The target is a YCII-related domain-containing protein from the Terrabacteria group.

Target sequence: MALFAVAITFVEDEERRLKVRPTHREYLQTLLDAGKLHESGPYTDDSGALLIYDAENEAEVKEIVANDPYTAGGVIGDTTIKEWNVVFSRMKG

Starting nanobody, numbered sequentially along the chain: QVQLVESGGGLVQAGGSLRLSCAASGSISSKGFTGWYRQAPGKQRELVAAILTSGIPFYADSVKGRFTLSRDNAKNTVYLQMNSLKPEDTAVYYCNVHAYYSYWGQGTQVTVSS

In silico complex, binder last:
Amino acid sequence: MALFAVAITFVEDEERRLKVRPTHREYLQTLLDAGKLHESGPYTDDSGALLIYDAENEAEVKEIVANDPYTAGGVIGDTTIKEWNVVFSRMKG
Amino acid sequence: QVQLVESGGGLVQAGGSLRLSCAASGSISSKGFTGWYRQAPGKQRELVAAILTSGIPFYADSVKGRFTLSRDNAKNTVYLQMNSLKPEDTAVYYCNVHAYYSYWGQGTQVTVSS
Repeated sequence: MALFAVAITFVEDEERRLKVRPTHREYLQTLLDAGKLHESGPYTDDSGALLIYDAENEAEVKEIVANDPYTAGGVIGDTTIKEWNVVFSRMKG
Repeated sequence: QVQLVESGGGLVQAGGSLRLSCAASGSISSKGFTGWYRQAPGKQRELVAAILTSGIPFYADSVKGRFTLSRDNAKNTVYLQMNSLKPEDTAVYYCNVHAYYSYWGQGTQVTVSS
């Protein structure tokens, strides 16, 4: 098990993002149910989102991102993937 | 228009096997993220298994080691091989595809008698 922090930015097309967002959230719900999503949410300024994935390696994370409806919908600007070592946490998991 | 058609359900004795199929028709790509969910009477719908377009599968803990997902891109179909079936696997099984939109099939009944 390893945790990966994925930071994305949104393109300037809120209408398209909101149209795709229900499908994106259903996808994330499936990943959450499968133990592949730790947590996620958009930044409060709506510029992007942080997604924490539970995956074997970065290659799996790239495939998870590639299958995200946001990717197919063309609403993602930049993507950063970093393996993350949690040192402090209030969440038990 | 896009349709998902599940097949392969039925009645089976405990310990038996079934293979479910989810075939996509219409304009959606069989390359979308595909999941299987199930809903037993009086219960909420729950994930069974899902498969990325790359072929990487994910399984619920309750079915790991007994169920296997695979996809046949030539037939635009995802298969769920269910082995060592138990009465608690009795449910309606639905396939779901996430592409630009989310698509759901109408479901196929699986009944496992003891």

Every structure and binding outcome described here comes from prediction, and none has been measured.

The predicted verdict on F58Q is sharply reduced binding relative to the starting design. Phe58, in the binder's CDR2, rests against Leu31, Ala34 and Lys36 of the target. With glutamine there, the nanobody cannot be placed on the target with confidence, so the new contacts are unknown. A polar amide is probably a poor cover for this largely nonpolar patch. The starting design remains the incumbent, the best design so far.

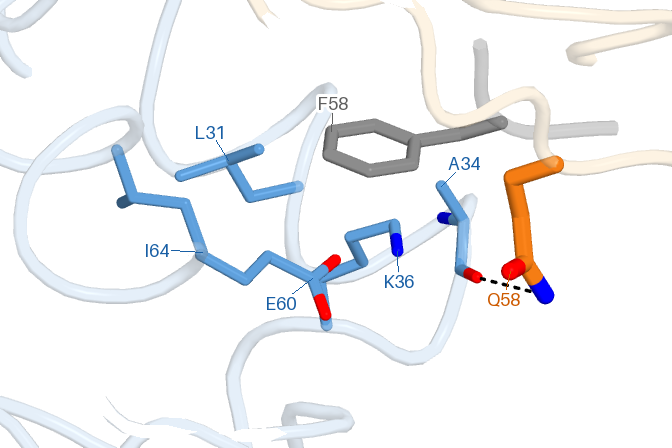
F58Q beside target Leu31, Ala34, Lys36, Glu60 and Ile64, with the old side chain in gray, the new one in orange and target residues in blue. Throughout, dashed lines are the polar contacts of just the one model drawn; only those that persist from model to model count as bonds in the text.

The I56R variant is expected to gain affinity for the target. Ile56, also in CDR2, merely lies against the target's Glu60. Arginine keeps that contact and forms salt bridges with target Glu56, Glu60 and Glu63, while the binder's Ser54 gains a hydrogen bond to Glu63. A long, positively charged side chain appears well suited to this acidic cluster. The variant becomes the incumbent.

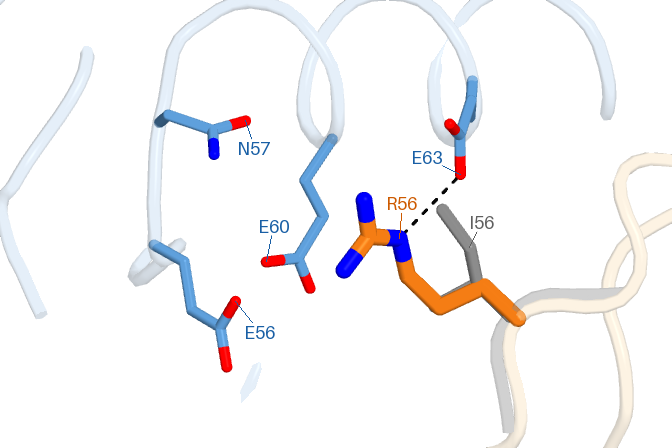
I56R with target Glu56, Asn57, Glu60 and Glu63.

The F33M mutation boosts predicted affinity. In CDR1, Phe33 packs against the target's Tyr27, Thr30 and Asn67. Methionine stays on Tyr27 and Thr30, but meets Asn67 through a backbone hydrogen bond instead. A slimmer, flexible side chain may let the main chain settle closer while preserving the nonpolar contact. Met33 is carried forward.

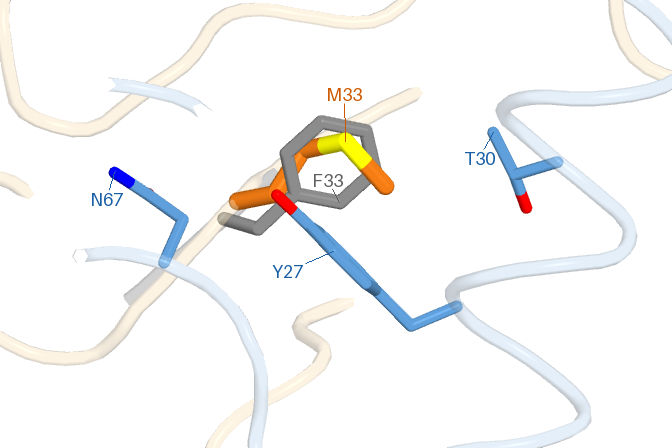
F33M with target Tyr27, Thr30 and Asn67.

A99L leaves the modelled hold on the target tighter than the incumbent's. Ala99 in CDR3 only grazes target Thr23 and Pro69, and leucine extends this faint contact to Ala72. Meanwhile, the binder's framework Tyr37 stops packing against target Thr30. These small shifts do not readily explain the gain, but Leu99 joins the incumbent.

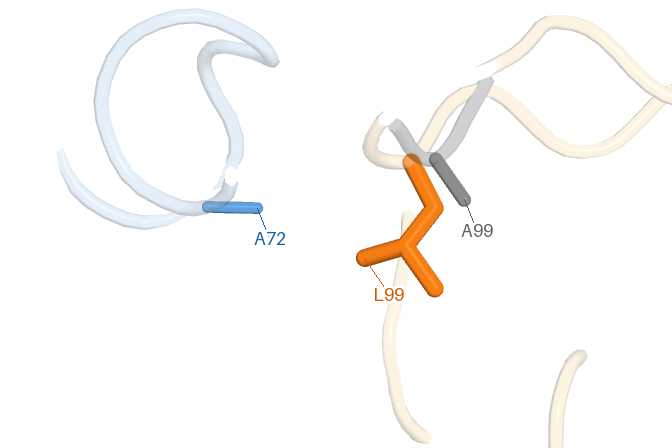
A99L with target Ala72.

There is reason to expect that R56G makes binding much weaker. Glycine gives up the salt bridges to the target's acidic cluster and makes no lasting contact of its own. The binder's Thr53 gains a hydrogen bond to target Glu63, but Ser54 no longer packs against that residue. The binder's Phe58 and His98 also lose, respectively, a contact with target Ile64 and a hydrogen bond to target Glu26. The lost charge pairing is the likeliest cause, and Arg56 stays.

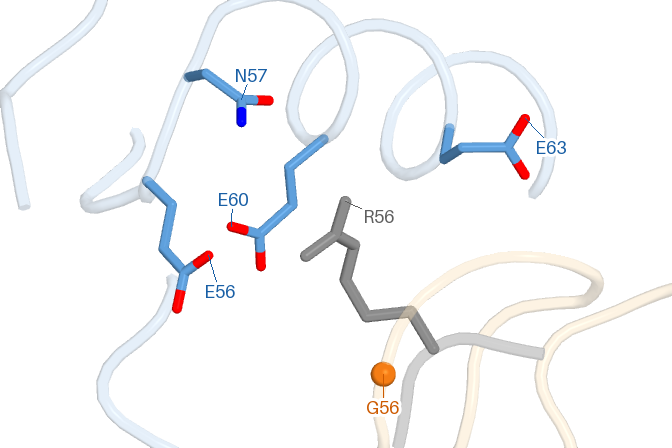
R56G with target Glu56, Asn57, Glu60 and Glu63.

In the F58D+L99F variant, the predicted hold on the target is far weaker. Asp58 forms a salt bridge with target Lys36, but abandons Leu31, Ala34 and Ile64 and brings its negative charge close to Glu60. Phe99 packs against target Ala72, which leucine only brushed, and the binder's His98 loses its hydrogen bond to target Glu26. The changes are not tested separately, although the result with glutamine casts suspicion on a polar residue at position 58. Neither is kept.

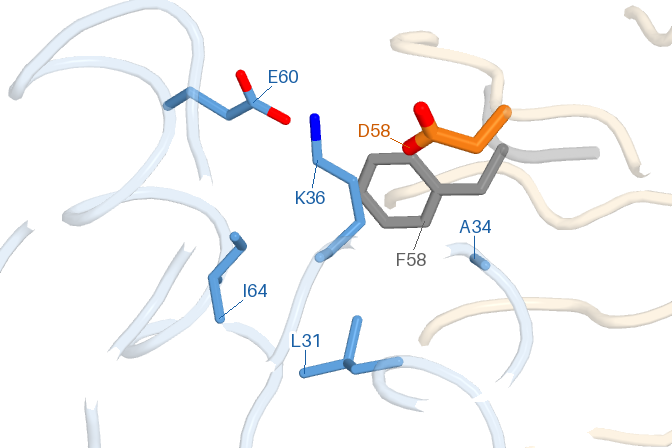
F58D with target Leu31, Ala34, Lys36, Glu60 and Ile64.

For L52V, the computed verdict is greatly reduced binding. Leu52 in CDR2 lies across Glu63, Ile64 and Asn67 on a target helix, whereas valine reaches only Asn67. Both side chains are hydrophobic, so the position seems to need leucine's length as well as its nonpolar character. Leu52 is retained.

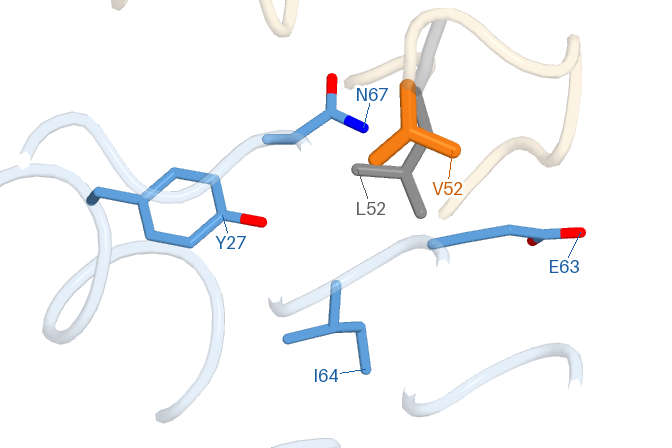
L52V with target Tyr27, Glu63, Ile64 and Asn67.

The A50N variant is predicted to keep roughly the affinity of the incumbent. Alanine and asparagine alike make only marginal contact with target Thr30 from this CDR2 position. The binder's Phe58 gains a contact with Thr30, while both it and Leu52 lose theirs with target Ile64. The amide finds no evident partner, and Ala50 remains.

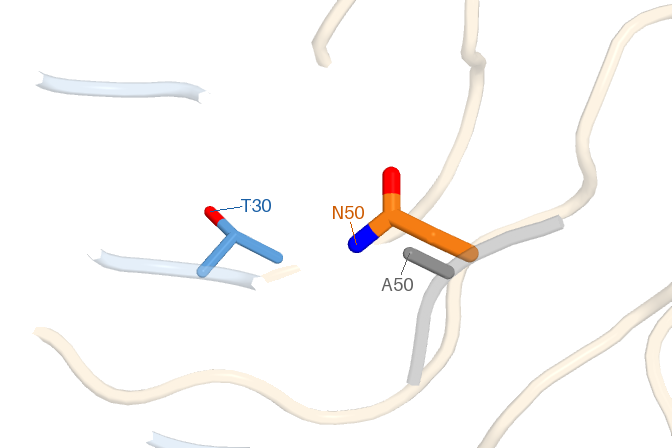
A50N with target Thr30.

The R56P mutation compromises predicted affinity. Like glycine, proline loses the salt bridges and has no stable contact with the target, and the binder's Ser54 and Phe58 again stop packing against target Glu63 and Ile64. New contacts from binder Tyr37 to target Thr30, and from binder Leu52 to target Tyr27, may explain why the loss is milder than with glycine. Both results point to the value of the positive charge, and Arg56 is retained.

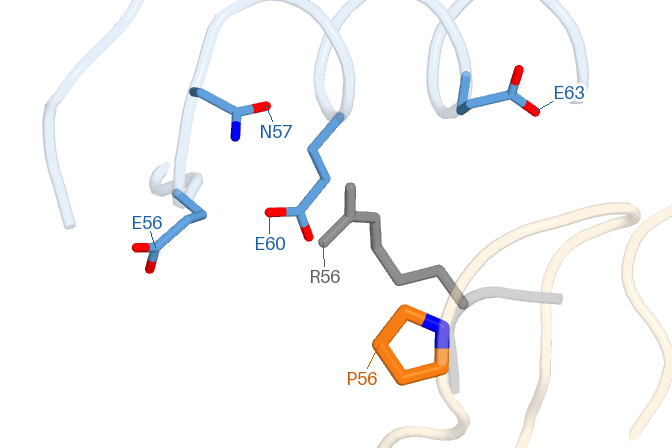
R56P with target Glu56, Asn57, Glu60 and Glu63.

F58M+H98L leaves the binder with a tighter predicted hold than the incumbent has. Met58 still covers target Leu31, Ala34 and Lys36, though it gives up Ile64. In CDR3, Leu98 lies against target Thr23, Glu26 and Tyr27 as histidine did, without the hydrogen bond to Glu26. Since no contact is added, the contacts do not explain the improvement, and neither change can be credited alone. Methionine does preserve the nonpolar character that glutamine and aspartate lack. Both changes enter the incumbent.

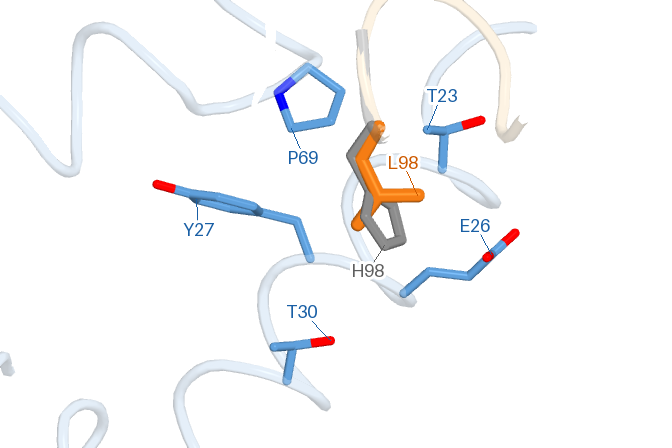
H98L with target Thr23, Glu26, Tyr27, Thr30 and Pro69.

T53I can be expected to make binding weaker. Thr53 in CDR2 packs against target Asn67 and hydrogen-bonds to it through both backbone and side chain. Isoleucine keeps the packing and the backbone bond, but has no hydroxyl to supply the other. The binder's Met33 also loses its backbone bond to Asn67, and Leu99 loses the packing it has by now acquired against target Ala72. The hydroxyl probably helps to seat the binder around Asn67, and Thr53 stays.

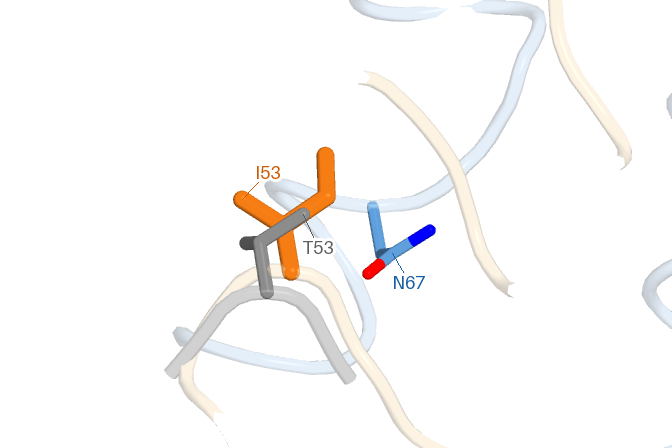
T53I with target Asn67.

In the S102G variant, the modelled hold is essentially unchanged. Ser102 in CDR3 hydrogen-bonds to target Glu26, whereas glycine only skims Thr23. That bond seems to contribute little, perhaps because water can replace it. With no gain from the change, the incumbent keeps Ser102.

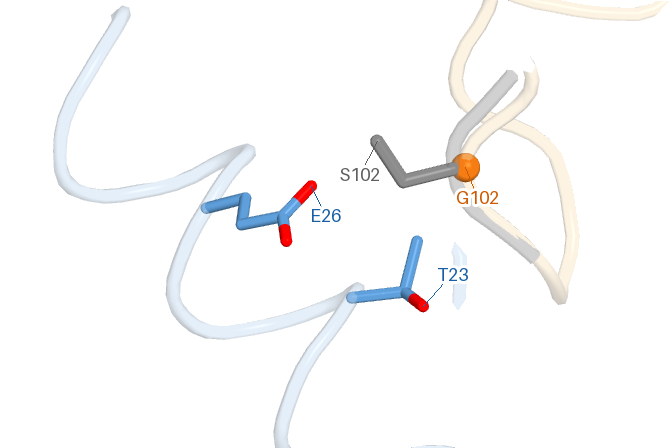
S102G with target Thr23 and Glu26.

The verdict on Y101N is little change in predicted binding. Either side chain at this CDR3 position scarcely meets target Thr23, so the aromatic ring appears dispensable for the interface. The binder's neighbouring Tyr100 loses its contact with target Val20 at no clear cost. The change is not adopted.

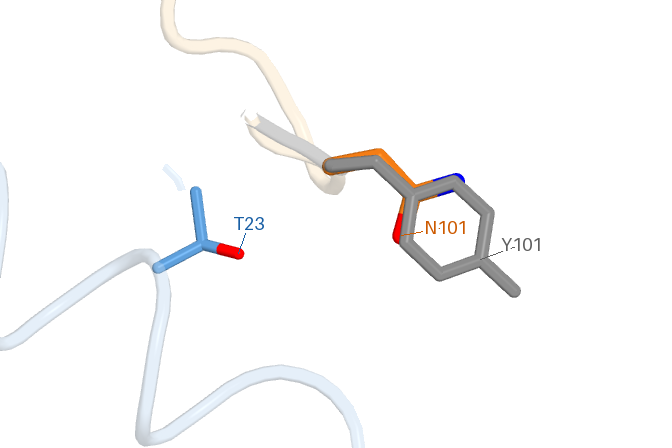
Y101N with target Thr23.

The S54N+S102E variant is expected to lose much of its affinity. In the incumbent, Ser54 packs against and hydrogen-bonds to target Glu63, and Ser102 bonds to target Glu26. The variant yields no reliable bound arrangement, so any explanation is tentative. Because glycine is tolerated at 102, losing that serine is unlikely to be the cause. Glutamate may instead repel Glu26, or the larger asparagine may fit poorly against Glu63. Both serines are retained.

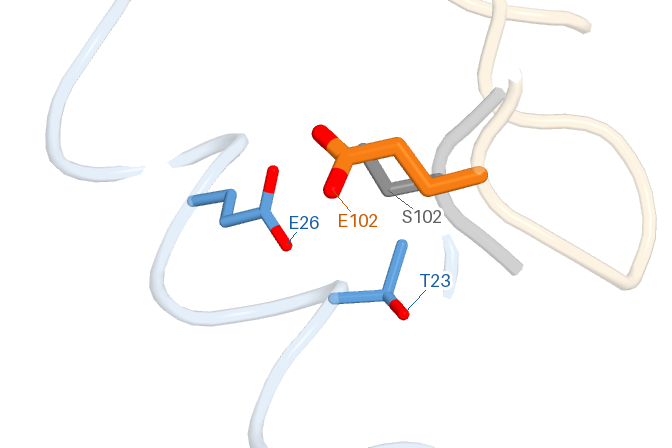
S102E with target Thr23 and Glu26, the variant being laid onto the earlier design's pose.

The Y59F mutation largely spares predicted affinity. This CDR2 position lies at the fringe of the interface, where tyrosine and phenylalanine both make only glancing contact with target Ala34. The hydroxyl has no apparent role in the interaction, and the incumbent stands.

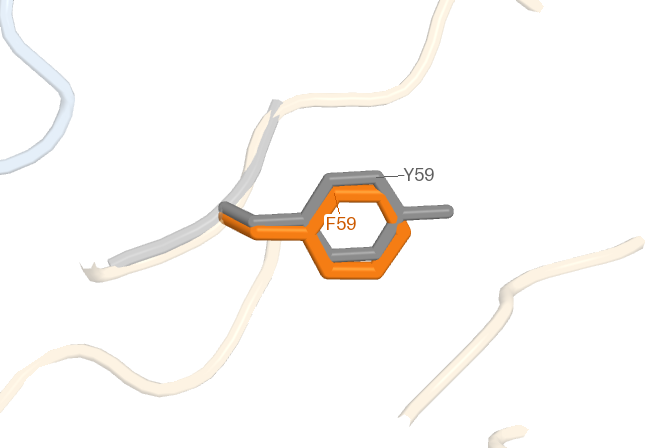
Y59F, with no target residue close enough to be drawn.

L99A leaves the computed hold about as it was. The reversion trades leucine's packing against target Ala72 for faint contact with Thr23 and Pro69. The earlier benefit of leucine is thus not evident here: it may depend on the surrounding residues, since positions 58 and 98 have changed in the meantime, or it may never have been robust. Leu99 stays in the incumbent.

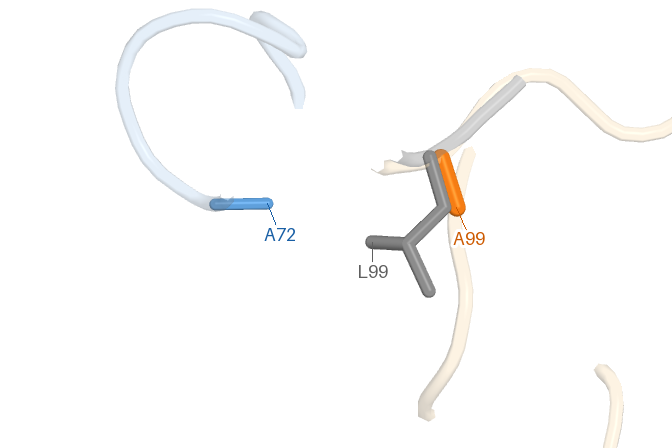
L99A with target Ala72.

The predictions suggest that Y100F makes binding neither appreciably stronger nor weaker. Tyr100 in CDR3 rests on target Val20 and Gly73, and its backbone hydrogen-bonds to Thr23. Phenylalanine preserves all of this and also touches Lys19. The ring and main chain appear to supply the contacts without help from the hydroxyl, and Tyr100 is kept.

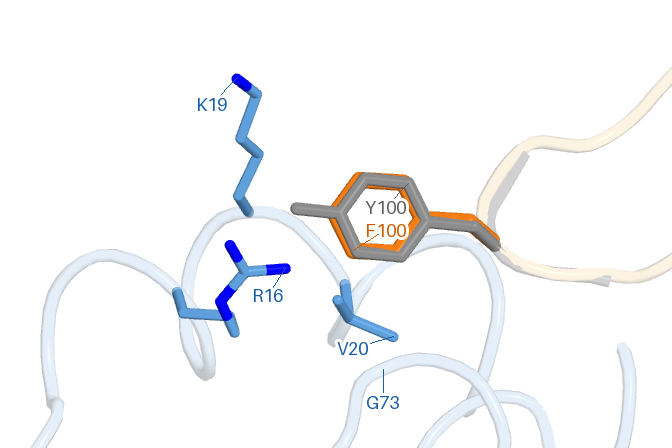
Y100F with target Arg16, Lys19, Val20 and Gly73.

The best design overall carries F33M+I56R+F58M+H98L+A99L. It is predicted to bind far better than the starting nanobody, and its interface is modelled with confidence.

Final sequence: QVQLVESGGGLVQAGGSLRLSCAASGSISSKGMTGWYRQAPGKQRELVAAILTSGRPMYADSVKGRFTLSRDNAKNTVYLQMNSLKPEDTAVYYCNVLLYYSYWGQGTQVTVSS

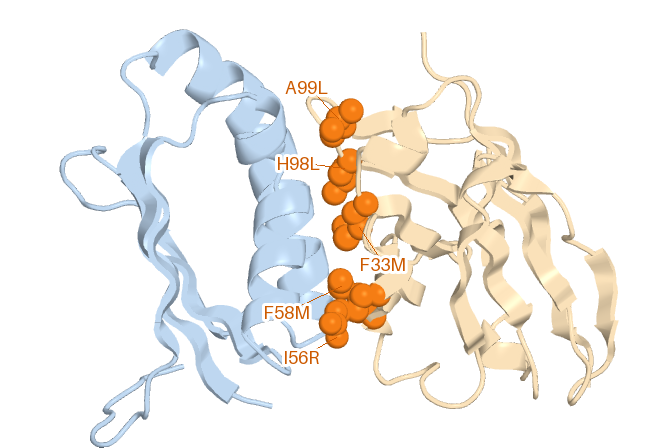
The whole final complex, with the target in pale blue, the binder in pale orange and the side chains that differ from the start as orange spheres.

Against this largely helical site, the predictions favor a binder anchored by CDR2. Position 56 is best served by a long, positive side chain that reaches target Glu56, Glu60 and Glu63. Position 52 needs leucine's reach across target Glu63, Ile64 and Asn67, and position 53 a hydroxyl for Asn67. Position 58 suits a sizeable nonpolar residue, methionine or phenylalanine, over target Leu31, Ala34 and Lys36. In CDR1, methionine is preferred to phenylalanine at 33, against target Tyr27 and Thr30.

In CDR3, the favored design sets Leu98 against target Thr23, Glu26 and Tyr27, and an aromatic ring at 100 against Val20 and Gly73, while the advantage of leucine at 99 is uncertain. Framework Tyr37 and Leu47 also meet the target around Thr30, but are never varied. Binder positions 50, 59, 101 and 102 each tolerate the single change tried. The predictions argue against glycine or proline at 56, a shorter side chain at 52, loss of the hydroxyl at 53 and a polar residue at 58. Less firmly, because the evidence comes from paired changes, they discourage placing acidic side chains near the target's Glu26 or Glu60.